# Side-chain replacements in a nanobody against a Flavobacteriales N-acetyltransferase

The site on this N-acetyltransferase poses a problem of mixed chemistry. A strand offers backbone hydrogen bonds and greasy side chains, while the neighbouring helix is crowded with glutamates and lysines. A binder must displace water from both and make up for the polar interactions it removes. All structures and binding effects described here are inferred by computation, and none has been observed experimentally.

Target sequence: MGNLIINDNTFLRQFEVEIEKDLAKIEYALQDRKIFLTKLIIPSSNSNPDFEETFIREVFEIIKEKNIRIMPTSPQIRKFIKKHKEFKNLLPIGVRL

Starting nanobody: QVQLVESGGGLVQAGGSLRLSCGASGTTDVAYYMGWYRQASGKQRELVASILSGGNANYADSVKGRFTISRDNAKNTVYLQMNSLKPEDTAVYYCKAIEFSGGRFAIYWGQGTQVTVSS

The predicted pose of the binder on its target:
Amino acid sequence: MGNLIINDNTFLRQFEVEIEKDLAKIEYALQDRKIFLTKLIIPSSNSNPDFEETFIREVFEIIKEKNIRIMPTSPQIRKFIKKHKEFKNLLPIGVRL
Amino acid sequence: QVQLVESGGGLVQAGGSLRLSCGASGTTDVAYYMGWYRQASGKQRELVASILSGGNANYADSVKGRFTISRDNAKNTVYLQMNSLKPEDTAVYYCKAIEFSGGRFAIYWGQGTQVTVSS
């Protein structure tokens, strides 16, 4: 239900979703056709318990379409991949969680 | 405002076929991603098949060789041809589209269409 709008802020190097007057963020760094997902920030104003997983999932879907490998250095994002094996093929070859 | 409308669901015997359609209204832009997801009762929604505007398709292992995704960019419509249906394919099937413009990704979902495969 409901549309999700994710802004790719390439100046700040983060994916953003507005929640009330705050931003949920996934900070990233790009290097050599890899995207390092370094930090997940969910503001306390978020009242949706499913938001974190939804946000990570949609960011992964966006990245999947760009044919870029993911380096998940954020703990929450590593946990997400362990739970959702369908995204393990986005890791660089030989990388294990 | 973009709306996705699924059609083609229904009741079918095992071994049968169905063709799902999903049209996008409220936009003339070609979605860069369209896909089909399904959710069986008590389970999480899962990807079935997806297709990029350029025609590159991806399939879940459970449907490879039986299902075919295609799209008509002029109609902004995605199709799922489902052959050799099994009872385990029973689910609500959802259409998804992603538009990209101005650094923003807008994710849209349809309301779903029921597919029931009886033995």
């Amino acid at each position: 239900m409901g549309n999700l709008i994710i802004n790719d802020n390439t100046f700040l190097r983060q994916f953003e979703v507005e929640i009330e007057k705050d931003l949920a963020k996934i900070e990233y760094a790009l290097q050599d056709r890899k995207i390092f997902l370094t930090k997940l920030i969910i503001p306390s104003s978020n009242s949706n318990p499913d938001f974190e997983e939804t946000f990570i999932r949609e960011v992964f879907e966006i990245i999947k379409e760009k044919n870029i490998r993911i380096m998940p250095t954020s703990p929450q994002i590593r946990k997400f991949i362990k739970k959702h094996k369908e995204f393990k093929n986005l890791l660089p070859i030989g990388v294990r969680l | 405002q973009v709306q996705l409308v699924e059609s083609g669901g229904g009741l079918v015997q095992a071994g049968g076929s169905l063709r799902l359609s999903c049209g996008a209204s409220g936009t003339t832009d070609v979605a860069y991603y369209m896909g089909w997801y399904r959710q069986a009762s008590g389970k999480q929604r899962e990807l079935v098949a997806s297709i990029l505007s350029g025609g590159n398709a991806n399939y879940a292992d459970s449907v490879k060789g039986r299902f075919t995704i295609s799209r008509d960019n002029a109609k902004n419509t995605v199709y799922l041809q489902m052959n050799s249906l099994k009872p385990e394919d029973t689910a609500v099937y959802y259409c998804k589209a992603i538009e990209f413009s101005g650094g923003r990704f807008a994710i849209y979902w349809g309301q779903g269409t029921q597919v029931t495969v009886s033995s």

Residues are numbered sequentially along each chain, without an antibody numbering scheme. Initially, the binder's CDR3 pairs with the target backbone at L4, I6 and D8, its CDR1 and CDR2 meet target E65, and its K96 forms a salt bridge with target E58. Each candidate carries replacements in the binder and is compared with the reference, the best design up to that point.

## A106S/I107G

In CDR3, A106 grazes target L4 and I5, while I107 bonds to the L4 backbone and rests against L4, I6 and E58. The bottom line on A106S/I107G is poorer predicted binding. The candidate cannot be placed reliably on the target. Glycine removes a hydrophobic side chain and loosens the backbone, a plausible cause, although A106S may contribute.

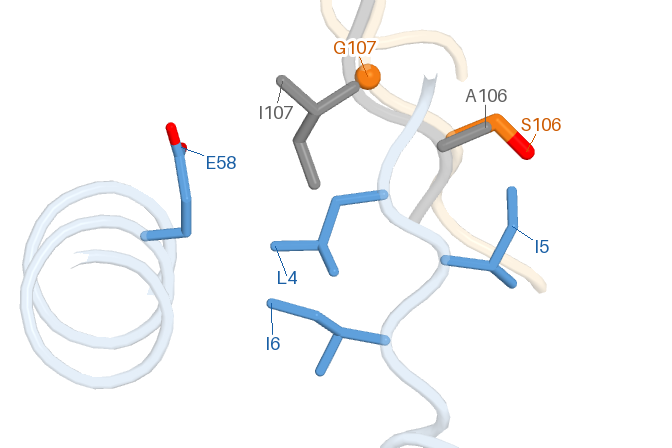
A106S/I107G overlaid on the earlier pose near target L4, I5, I6 and E58, with old side chains gray, new ones orange and target residues blue. In every panel, a dashed line is a polar contact in that particular model; the text goes by what most predictions agree on, which may be fewer bonds.

## Y33Q/R104I

Y33 in CDR1 lies against target E65, and R104 in CDR3 against target I5. The predicted effect of Y33Q/R104I on binding is positive, and it becomes the reference. Q33 keeps the E65 contact, while I104 touches target N7 instead of I5. Glutamine may suit the charged helix, and a branched side chain may favor strand pairing, but their contributions cannot be separated.

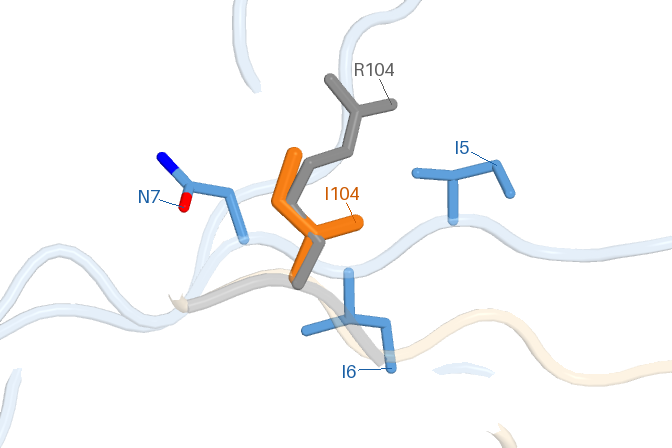
R104I beside target I5, I6 and N7.

## F105M/I107Q

Binder F105 bonds to the backbone of target I6 and contacts D8 and I62, while I107 covers target L4, I6 and E58. In the model, F105M/I107Q appears to impair binding severely. No dependable arrangement of the complex emerges. Exchanging a rigid ring and a branched hydrocarbon for flexible chains, one of them polar, probably undermines the hydrophobic centre of the interface.

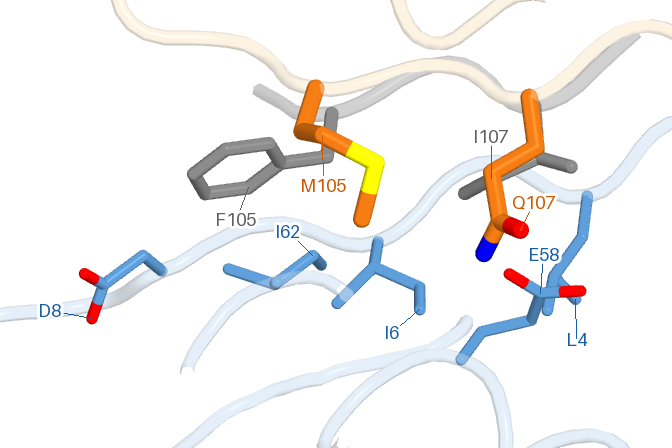
F105M/I107Q overlaid on the earlier pose, with target L4, I6, D8, E58 and I62.

## G103Q

G103 in CDR3 meets the target only through a backbone hydrogen bond with D8. The G103Q variant's affinity is estimated to be higher than that of the reference, which it succeeds. Q103 preserves that bond, lies against D8 and adds a hydrogen bond to target T10. The gain likely comes from these contacts and perhaps from reduced backbone flexibility.

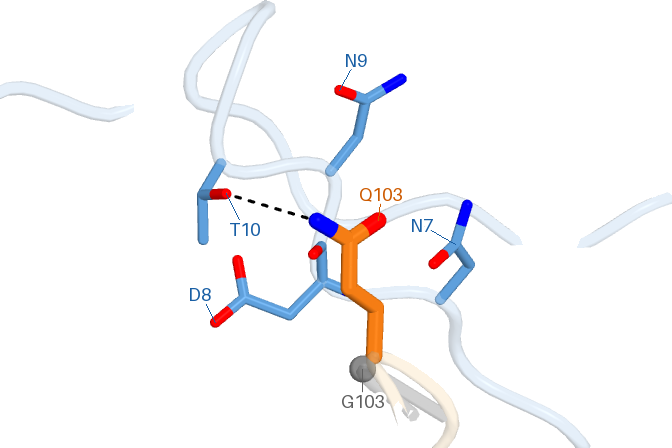
G103Q alongside target N7, D8, N9 and T10.

## I98T/Y108W

In CDR3, I98 only brushes target E58 and E61, and Y108 leans on target N3. For the I98T/Y108W variant, predicted affinity declines. W108 still meets N3, but T98 makes no lasting contact. Elsewhere, binder Y32 loses its hydrogen bond to the target I62 backbone, and both Y32 and L52 lose contact with target E65. Either replacement may shift the binder away from the helix.

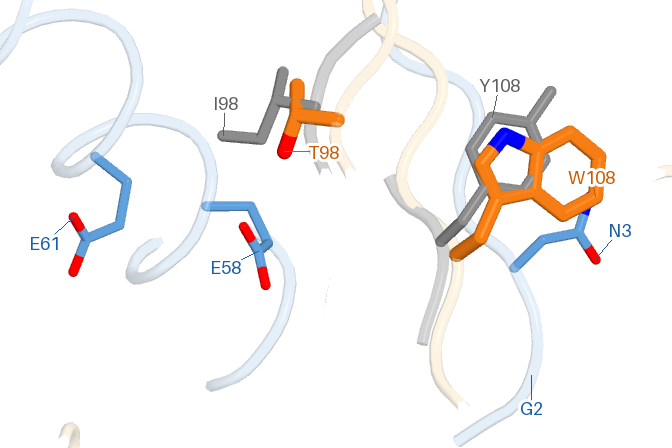
I98T/Y108W with target G2, N3, E58 and E61.

## Q103R/F105D

Binder Q103 engages target D8 and T10, and F105 spans target I6, D8 and I62. Q103R/F105D represents a large predicted regression from the reference. Its position on the target is left uncertain. Aspartate is the likelier culprit, since it would put a negative charge beside hydrophobic I62 and acidic D8.

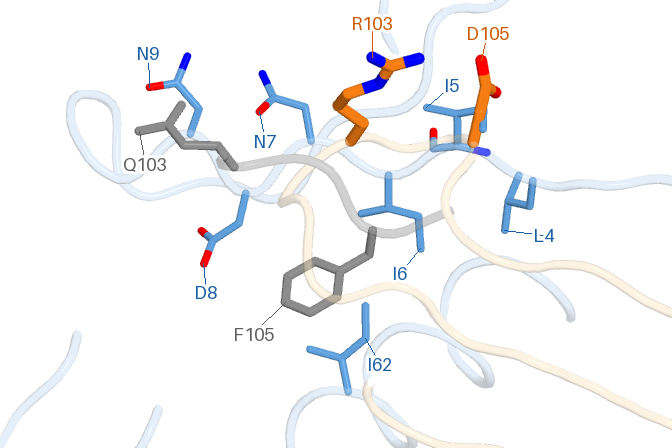
Q103R/F105D overlaid on the earlier pose, with target L4 through N9 and I62.

## L52Y/Q103R

L52 in CDR2 rests against target E65, while Q103 hydrogen-bonds to target D8 and T10. On balance, L52Y/Q103R gives poorer computed binding. Y52 still touches E65, and R103 keeps the D8 backbone bond but touches T10 without bonding to it. That loss, or the bulk of tyrosine, may explain the decline. Because R103 permits a defined complex here, F105D looks more responsible for the preceding result.

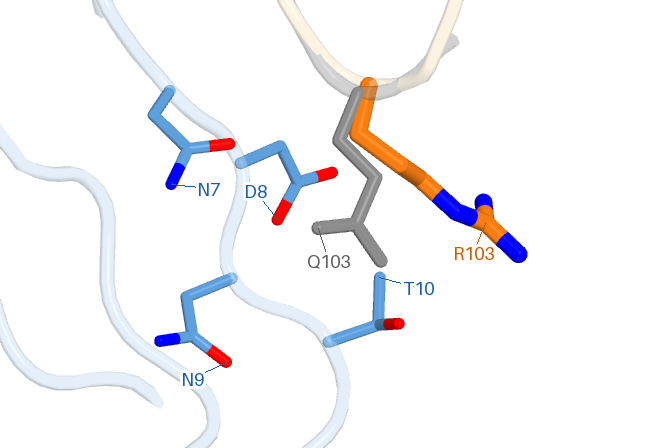
Q103R beside target N7, D8, N9 and T10.

## I98F/I104N

Binder I98 lies at the fringe of target E58 and E61, and I104 contacts target N7. The modelled effect of I98F/I104N on binding is strongly negative. No trustworthy binding geometry is found. Phenylalanine may crowd the space beside the helix, or asparagine, which favors strands less than isoleucine does, may unsettle CDR3.

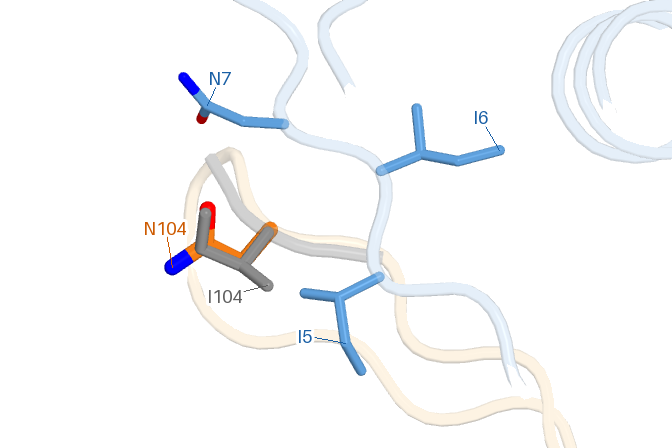
I104N near target I5, I6 and N7.

## F105Y/I107H

Binder F105 and I107 pair with the target backbone at I6 and L4, and their side chains reach I62 and E58, respectively. F105Y/I107H appears, by prediction, to impair binding greatly. The model settles on no convincing complex. Histidine is a polar, flat substitute for isoleucine and may fit poorly against L4 and I6; the tyrosine cannot be judged separately here.

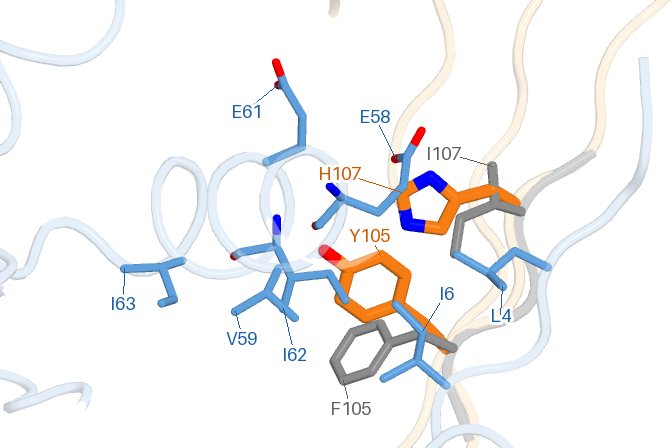
F105Y/I107H overlaid on the earlier pose, with target L4, I6, E58, V59, E61, I62 and I63.

## Y32Q/I107E

Y32 in CDR1 bonds to the backbone of target I62 and lies across I62 and E65, while I107 sits against target L4, I6 and E58. The affinity of Y32Q/I107E is estimated to be far below that of the reference. Its placement is unresolved. Glutamate would bring charge into a greasy patch next to acidic E58, and glutamine removes an aromatic contact with the helix, so both may be costly.

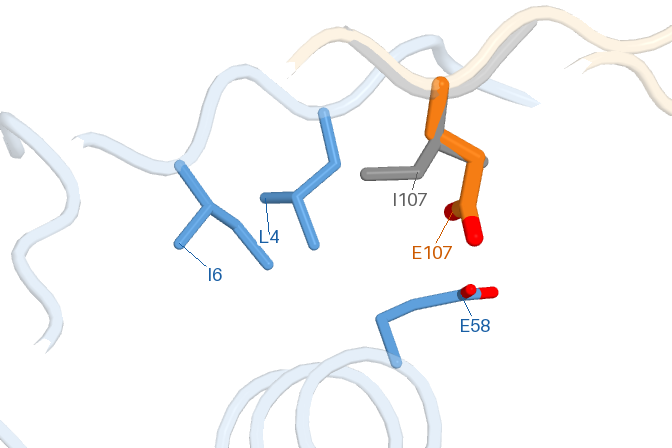
I107E overlaid on the earlier pose, with target L4, I6 and E58.

## A31L/I104R

A31 in CDR1 has no persistent target contact, and I104 touches target N7. For A31L/I104R, predicted affinity holds roughly steady, and the reference is retained. L31 also stays clear of the target. R104 returns to target I5, while binder Q103 and F105 no longer pack against D8. Position 104 thus seems to accept arginine, suggesting without proof that Y33Q mattered in the earlier gain.

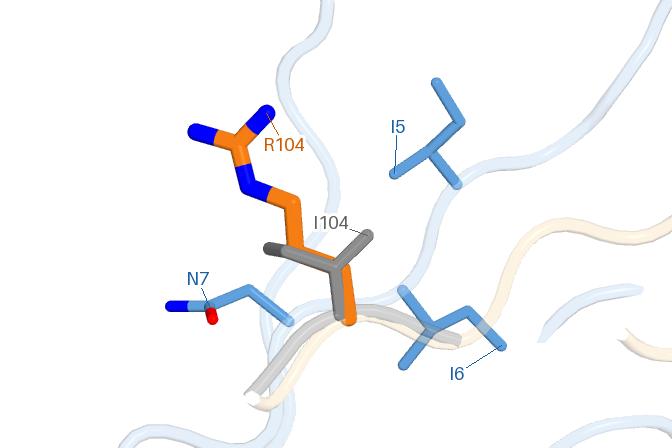
I104R beside target I5, I6 and N7.

## Y32K

Binder Y32 covers target I62 and E65 and hydrogen-bonds to the I62 backbone. Y32K marks a steep drop from the reference in computed binding. K32 holds no stable contact, despite the nearby glutamates. This single replacement suggests that a complementary charge cannot substitute for the ring's packing and the hydrogen bond.

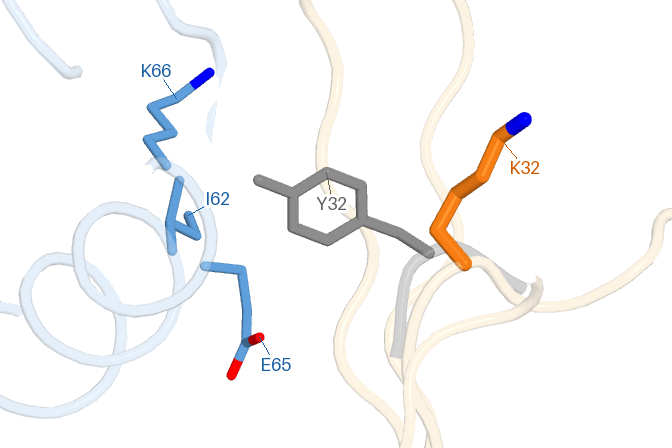
Y32K near target I62, E65 and K66.

## L52N/F105Y

Binder L52 touches target E65, and F105 contacts target D8 and I62 while bonding to the I6 backbone. The verdict on L52N/F105Y is greatly improved predicted binding, making it the reference. N52 adds a hydrogen bond to E65, and Y105 keeps the phenylalanine's contacts while bonding to target K66. Binder Q33 and S50 also gain hydrogen bonds to target E61 and K64, respectively.

The pair apparently supplies polar partners for the charged helix without giving up the aromatic ring, though neither replacement can take sole credit. Tyrosine's fit here also points to histidine as the problem in F105Y/I107H.

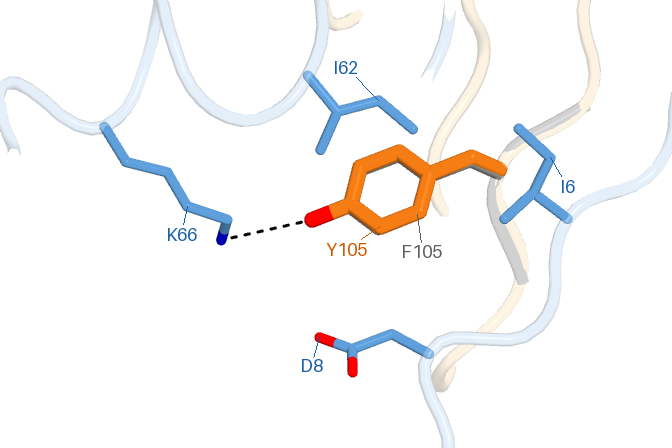
F105Y with target I6, D8, I62 and K66.

## S101E

S101 in CDR3 makes no sustained contact with the target. The expected effect of S101E on binding is essentially neutral, so the reference stands. E101 likewise finds no partner, and its charge presumably remains in solvent.

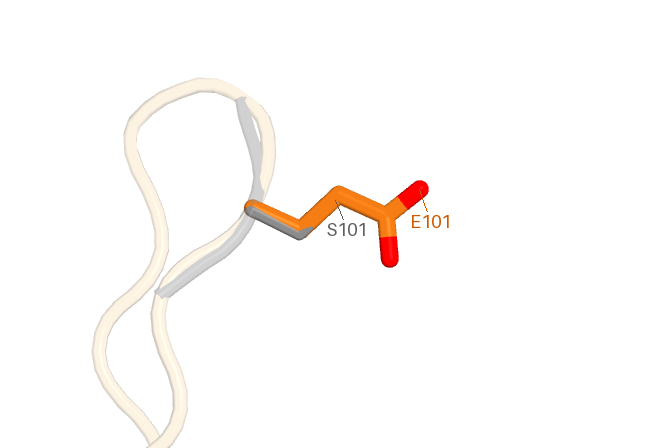
S101E, with no target residue close enough to be drawn.

## N58T/A106T

N58 in the binder's CDR2 skims target K64, and A106 lightly touches target L4 and I5. In the model, N58T/A106T appears to improve binding, and it becomes the reference. Both threonines remain marginal contacts, with T106 also brushing target N3, while binder W109 loses contact with target M1. These contacts do not explain the gain, although threonine's preference for strands might stiffen the binder.

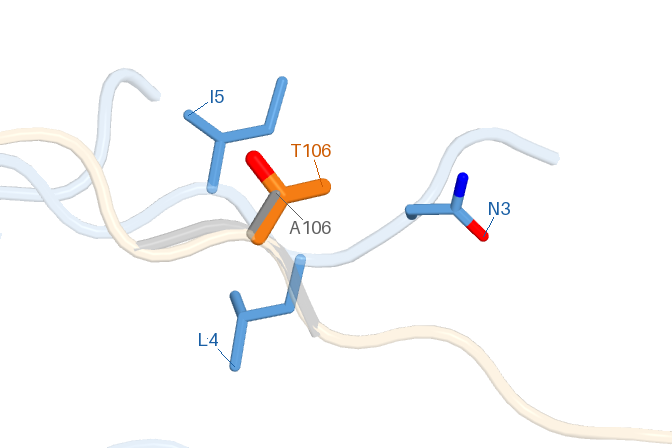
A106T beside target N3, L4 and I5.

## N52Q

Binder N52 both touches and hydrogen-bonds to target E65. The N52Q variant's affinity is estimated to be much lower than that of the reference. Q52 keeps the contact but loses the hydrogen bond. The extra methylene probably misplaces the amide, so length seems to matter as much as polarity.

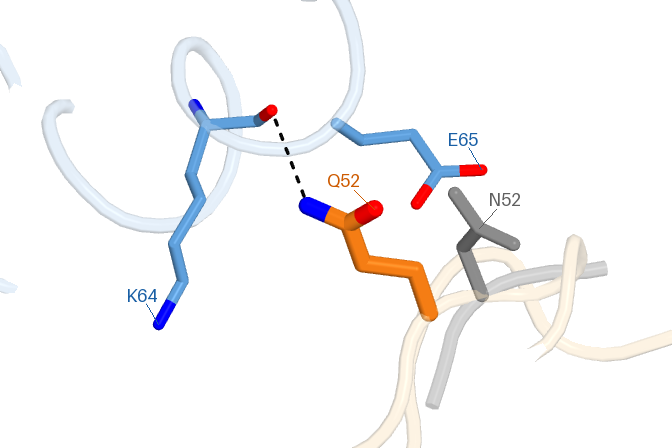
N52Q near target K64 and E65.

## The resulting design and the demands of the site

The best design carries Y33Q/L52N/N58T/G103Q/R104I/F105Y/A106T. Its interface is modelled with confidence, and it is predicted to bind far better than the starting nanobody.

Final sequence: QVQLVESGGGLVQAGGSLRLSCGASGTTDVAYQMGWYRQASGKQRELVASINSGGNATYADSVKGRFTISRDNAKNTVYLQMNSLKPEDTAVYYCKAIEFSGQIYTIYWGQGTQVTVSS

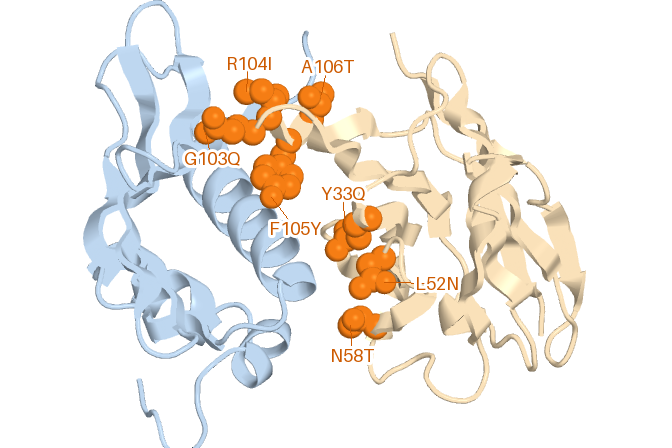
The whole final complex, with the target pale blue, the binder pale orange and side chains that differ from the start as orange spheres.

Along the target strand, the predictions favor backbone pairing from binder positions 103, 105 and 107 to D8, I6 and L4. They favor isoleucine at 107, covering target L4, I6 and E58, and an aromatic ring at 105, with tyrosine reaching both I62 and K66. Glutamine is preferred to glycine at 103, although its bond to target T10 is absent from the final model. Position 104 accepts isoleucine or arginine, and Y108 remains against target N3.

Along the helix, the predictions favor tyrosine at binder position 32 against I62 and E65, supported by neutral hydrogen-bonding side chains: Q33 for target E61 and E65, S50 for K64, and the short amide of N52 for E65. Binder K96 keeps its salt bridge to E58 throughout the start and final models but is never varied.

The clearest replacements to avoid are lysine at 32 and glutamine at 52. Glycine or polar residues at 107, aspartate at 105 and departures from isoleucine at 98 also accompany poorer predicted binding, though only ever in paired replacements. Changes away from the contact surface, at 31 and 101, show no evident benefit.